# Changing a minibinder against Protein archease-like

Target, Protein archease-like: MEVEFSRENFLLPEMKYEYLDHTADVQIHGWGSSLKEAFEQCGVAMFGYMTELDYVSVEQCFEIEAHGDDLESLLFHFLDELLFLFSAEPYLVCKKLEITKFDVENFEISCHCYGEPFELGKHPQGTEVKAITYSAMQIIQDVEASNYEVFVIIDI

Starting minibinder: QHPFGGAEDLLLYAFEKFEEAYRRVREELASGGGRVSEEDRQAYASFADRARRFARIVLKRPEYADNAELYRAILERIDEAERILAAQ

Structure prediction before any mutation:
């Protein structure tokens, strides 16, 4: 569902993710000072593998919702909803993600997804992400250090 | 215009992964004292949902009309698998 937002003073977060080699697949490592931030970083990293985010403008915002039965399935479905946004209409390449509801008791996410539709000739083609996997998925919560990390293997 | 394969390719990929997960779930039920790992159960459910979502998209597009029987068969296969597992 498309939502309205203000472009004035629009800020992008710093990059808190990396890609790790994993045989024929790739592992995304995202982190942050909150679990919310680690999830957001992991999602942006997925799009950064499929294109170069420096070429993506923030023109539209869409809202998604995801549900899980535990934190791992919540992360899985969150990423899968983002991938679906790119894989079907509106074909959105997300440059920034802002989780607006993060309910860890009921495993629910609402997220604002900022970016624009993928456009041949504007956005470089990277590597297609075909699916999210549960393989080697890790969610690390170091509350004392305010350090939260996620590891997700994506099929390419 | 989408830069990669598109909805049909993603449908077929998700269905392949669904069938792999379904096979593992069936094997675990047959040999593991009726227990299914949470990972395999989640993969089965997630790929079923993803395959259904893409099947509905391709069934609405006229450029895929010649293969509509295949896409409906995929939906029925997923429904059949769920009925079989529910009887367990």

All structures and binding effects here were predicted computationally, and none was measured.

## Round 1: F47P/R50M

In binder helix 2, Phe47 rested on target Ala131, and Arg50 formed a salt bridge with target Asp80. The double change came out behind its parent, the starting design, in the prediction. No reliable complex emerged. Proline may have distorted the helix, and methionine could not pair with aspartate, but the effects were not separated.

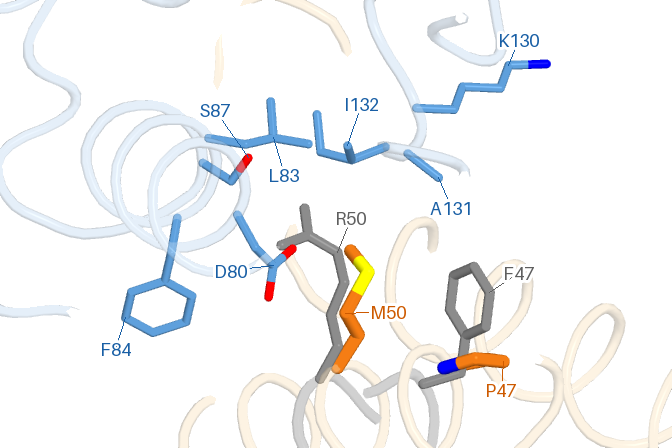
F47P/R50M near target Asp80, Phe84 and Ala131, with old side chains gray, new ones orange and target residues blue. These views use one predicted model apiece and draw its polar contacts as dashes; the text goes by what most predictions agree on, which may be fewer bonds.

## Round 2: R53P/F54E

Binder Arg53 paired with target Glu81 and, like its helix 2 neighbor Phe54, touched target Phe84. Predicted binding was weaker, and the binder's placement became uncertain. A helical proline, a lost salt bridge or a charge against an aromatic surface could each have contributed.

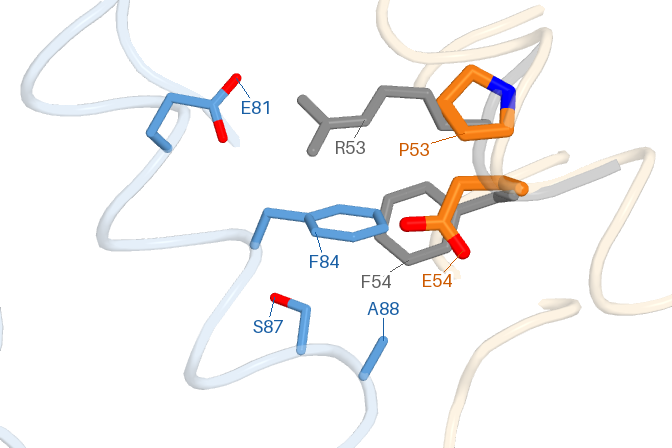
R53P/F54E laid onto the parent's pose, near target Glu81, Phe84 and Ser87.

## Round 3: Q1Y

Gln1, at the tip of the binder's N-terminal loop, touched target Leu120. Computed binding stayed about level, and the parent was kept. Tyrosine met the same leucine, apparently gaining little from its ring.

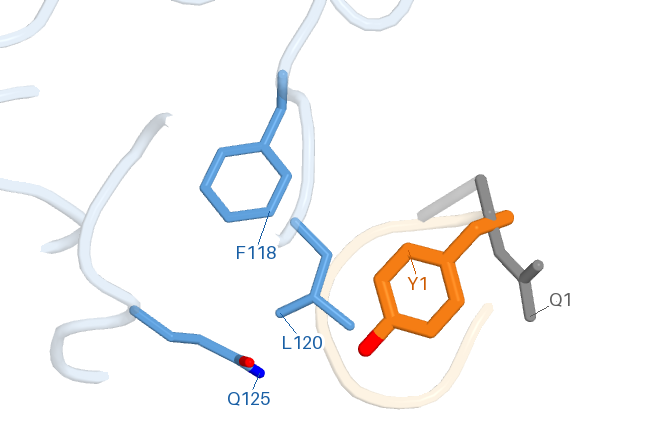
Q1Y near target Phe118, Leu120 and Gln125.

## Round 4: F47L

Binder Phe47, which lay against target Ala131, was now changed alone. Computed binding went down. The model found no convincing docking. Since leucine suits helices, the loss suggested that the ring's size or shape mattered, at the interface or within the binder.

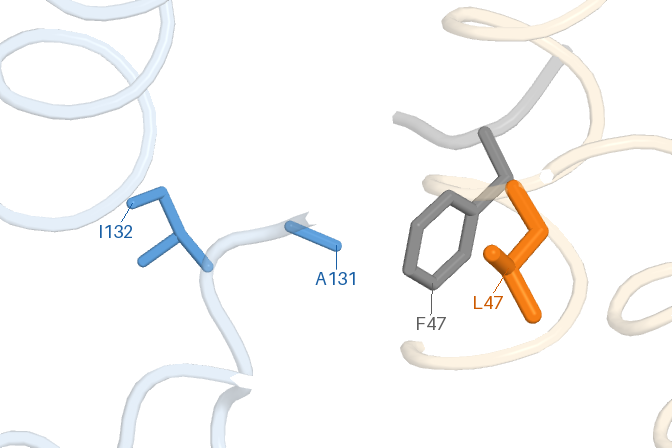
F47L beside target Ala131 and Ile132.

## Round 5: R41Y

Arg41 in binder helix 2 had no lasting contact with the target. The prediction hardly moved, so the parent stayed. Tyrosine found no partner either, and a hydrogen bond from binder Arg61 to target Tyr91 disappeared without evident cost.

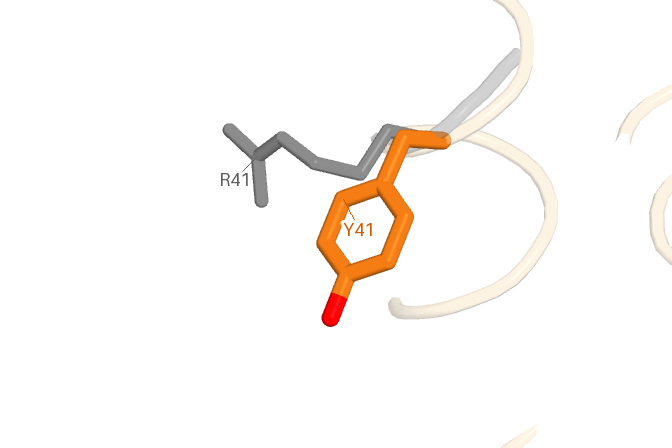
R41Y with the old binder laid onto the new pose and no target residue close enough to draw.

## Round 6: F4V/F47M

Binder Phe4 nestled among target Met50, Phe86, Thr127 and Glu128, while binder Phe47 touched target Ala131. This pair fell behind in the prediction and gave no dependable pose. Valine was probably too small to fill the phenylalanine's site, though the change at position 47 could also have explained the loss.

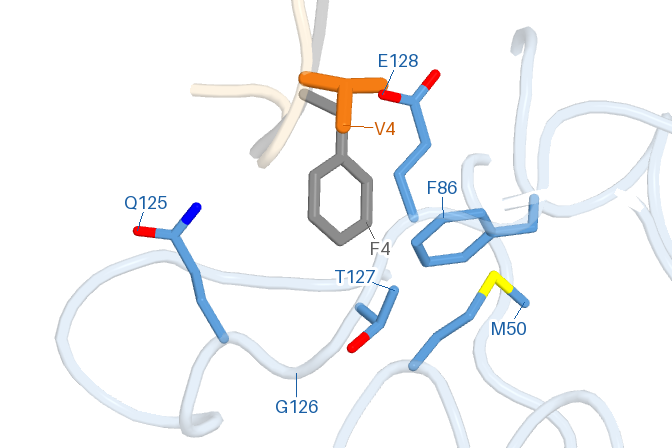
F4V among target Met50, Phe86, Thr127 and Glu128.

## Round 7: H2F

Binder loop residue His2 hydrogen-bonded to the backbone of target Phe86 and touched target Ser87 and Tyr91. Predicted binding was essentially unchanged, and the change was not kept. Phenylalanine lost the hydrogen bond but still lay against Phe86 and Tyr91, suggesting that the bond was dispensable.

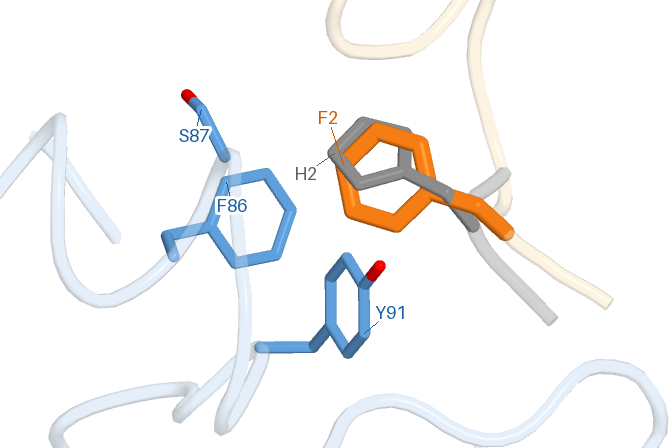
H2F beside target Phe86, Ser87 and Tyr91.

## Round 8: S46M

Ser46 in binder helix 2 sat against target Phe76. With methionine, predicted binding weakened. The complex could not be modelled with confidence, plausibly because the longer side chain lacked room.

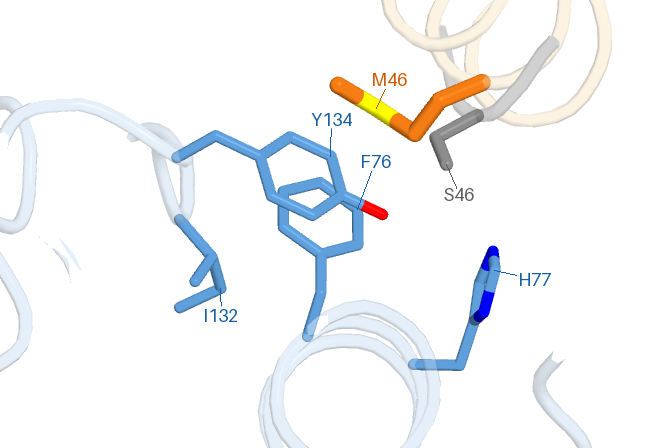
S46M near target Phe76, His77 and Tyr134.

## Round 9: E63N

Glu63 lay in a binder loop without a steady target partner. The variant came out behind in the prediction, with no settled binding position. The parent's contacts did not explain this.

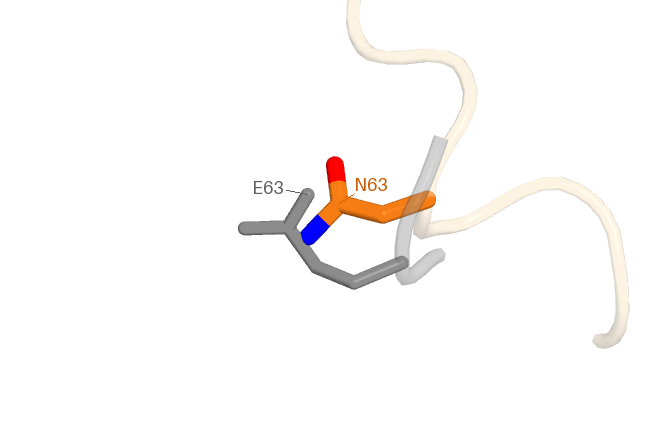
E63N, with no target residue near enough to draw.

## Round 10: L10Y/S46N

Leu10 in binder helix 1 leaned on target Lys130, and binder Ser46 on target Phe76. Computed binding dropped. No trustworthy pose remained. Both replacements were larger, so crowding at either site was possible.

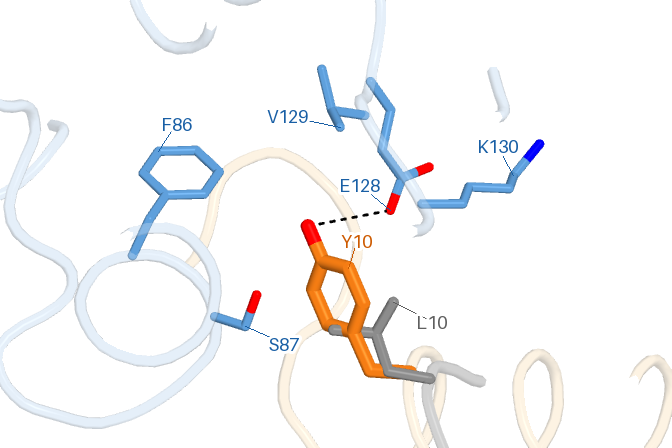
L10Y near target Ser87, Glu128 and Lys130.

## Round 11: R53E

Binder Arg53 formed a salt bridge with target Glu81 and lay across target Phe84. Reversing its charge gave weaker predicted binding. The docking became uncertain, likely because glutamate would repel Glu81 where arginine had attracted it.

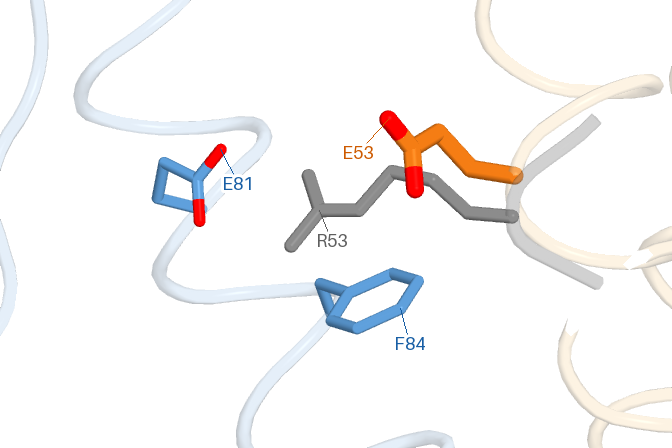
R53E beside target Glu81 and Phe84.

## Round 12: P3R

Binder Pro3 fitted against target Phe86, Phe118 and Gln125, and its backbone hydrogen-bonded to that glutamine. Computed binding went down with arginine. No well-defined complex formed in the model. Proline's compact ring may have both stiffened the loop and suited the aromatic patch better than a long, charged chain.

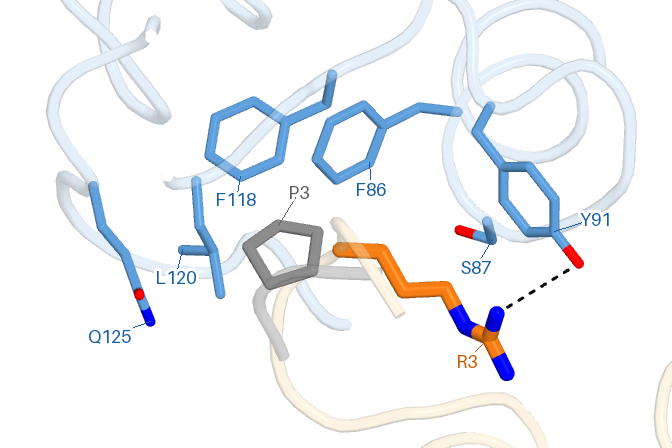
P3R among target Phe86, Tyr91, Phe118 and Gln125.

## Round 13: L10I

Binder Leu10 touched target Lys130. Its isomer finished about even in the prediction and was not carried forward. Isoleucine met target Ser87 instead, while contacts elsewhere came and went, perhaps offsetting one another.

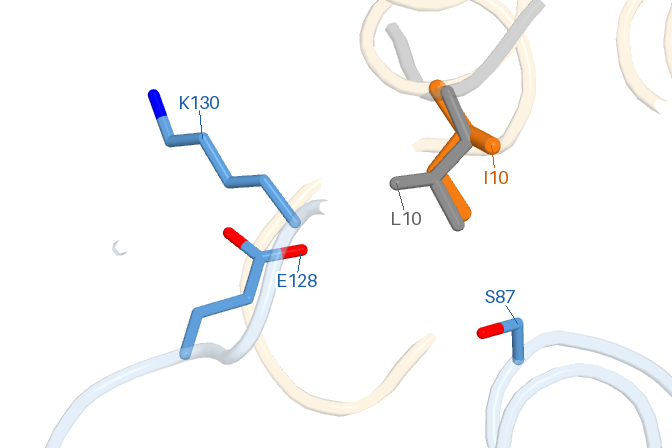
L10I near target Ser87, Glu128 and Lys130.

## Round 14: R41M

Binder Arg41, without a regular target contact, became methionine. Computed binding held roughly steady, leaving the parent in place. Like tyrosine, methionine made no lasting contact, consistent with a position outside the working interface.

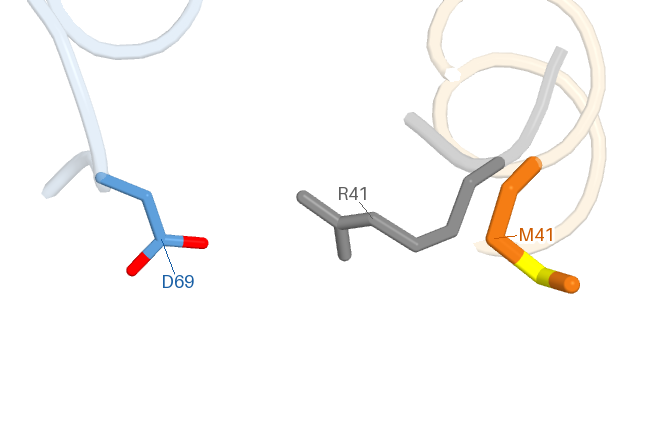
R41M with target Asp69.

## Round 15: E38R

Glu38 in binder helix 2 made no persistent contact with the target. Predicted binding was far stronger, and this variant became the parent. Arg38 formed salt bridges with target Asp70 and Glu72, and binder Ser46 gained a hydrogen bond to target Tyr134. The reversal probably turned an unfavorable charge near an acidic patch into an attraction, helped by arginine's long reach.

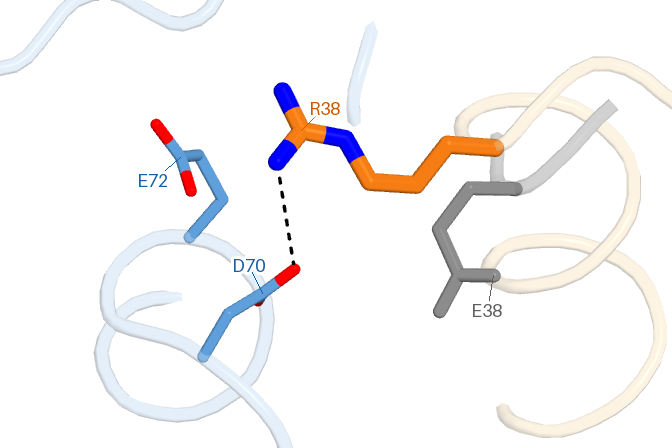
E38R beside target Asp70 and Glu72.

## Round 16: D9E/F54M

Asp9 in binder helix 1 had no steady partner, while binder Phe54 touched target Phe84 and Ser87. The pair came out ahead of the E38R parent in the prediction, and both changes were carried forward.

Glu9 just grazed target Lys130, and Met54 kept the Phe84 contact. Binder Arg50 now also reached Phe84, and binder Ile57 met target Ala88, although binder Asp49 came near the like-charged target Asp80. Glutamate's extra length or methionine's flexibility may have helped, but neither change was tested alone.

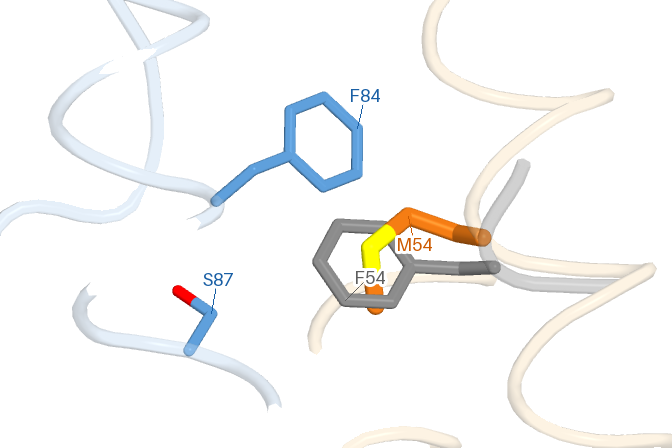
F54M beside target Phe84 and Ser87.

## Round 17: Y13H

Tyr13 in binder helix 1 touched target Lys130 and Ala131 and hydrogen-bonded to target Asp155. Computed binding went up, making this the new parent. Histidine kept the Lys130 contact and the hydrogen bond but no longer reached Ala131. A smaller polar ring may have fitted more easily, though no new contact accounted for the gain.

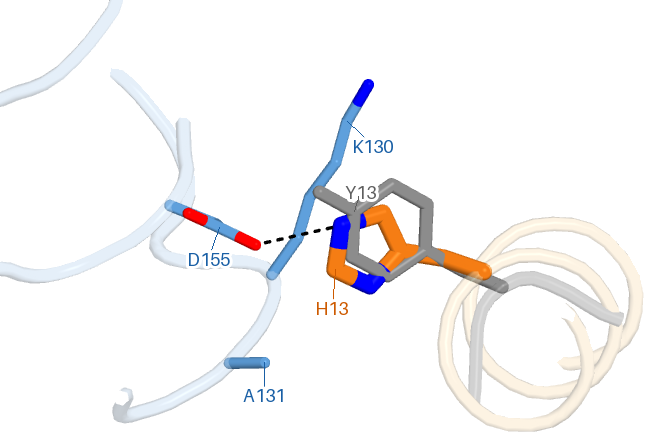
Y13H near target Lys130, Ala131 and Asp155.

## Round 18: A43M/S46M

In binder helix 2, Ala43 only brushed target Tyr134, while Ser46 sat against target Phe76 and hydrogen-bonded to target His77 and Tyr134. Predicted binding was far weaker, and the parent was retained. The variant had no credible docked arrangement. Methionine removed serine's hydroxyl and probably crowded a close approach, in line with round 8, but the share due to A43M was unknown.

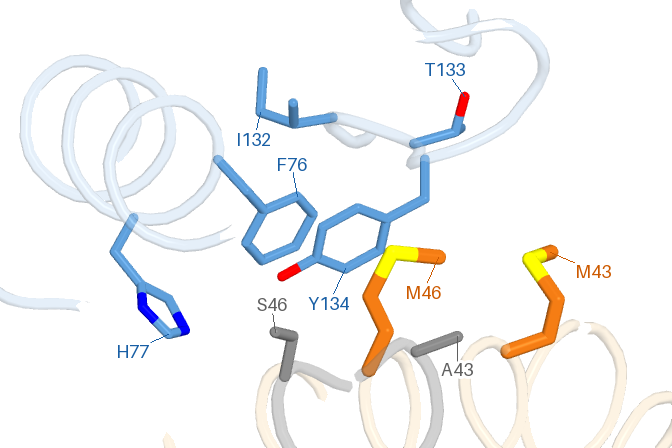
A43M/S46M near target Phe76, His77 and Tyr134.

## The resulting design: D9E/Y13H/E38R/F54M

The best design came from round 17. It finished far ahead of the start in the prediction, with a confidently modelled interface.

Final sequence: QHPFGGAEELLLHAFEKFEEAYRRVREELASGGGRVSREDRQAYASFADRARRMARIVLKRPEYADNAELYRAILERIDEAERILAAQ

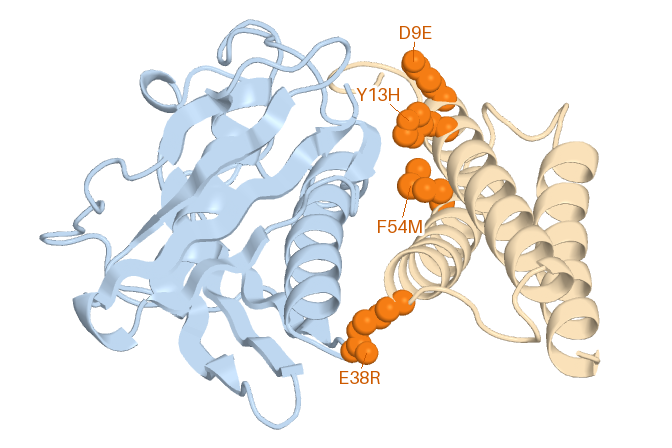
The whole final complex, with the target pale blue, the binder pale orange and the side chains that differ from the start as orange spheres.

## What the predictions favored for this target

The clearest preference was for positive charge on binder helix 2 facing the target's acidic residues. In the final model, Arg38 paired with target Asp70, Arg50 with target Asp80 and Arg53 with target Glu81, and single changes supported arginine at 38 and 53. Helix 1 supplied complementary polar groups: Glu9 paired with target Lys130, while His13 and Lys17 engaged target Asp155. Histidine was favored over tyrosine at 13.

The favored designs also covered the target's aromatic surfaces. Binder Pro3 and Phe4 lay around target Phe86, binder Met54 and Ile57 against target Phe84, and, in the final model, binder Phe47 against target Phe76. Position 46 appeared to need a small hydrogen-bonding side chain such as serine.

Binder positions 1, 2 and 41 tolerated the changes tried without benefit, as did position 10 with isoleucine. The predictions argued against acidic residues at 38 or 53, bulk at 46, arginine at 3, losing the ring at 47 and, for unclear reasons, asparagine at 63. Prolines in helix 2 and a smaller residue at 4 also looked unfavorable, though they were only tried alongside other changes.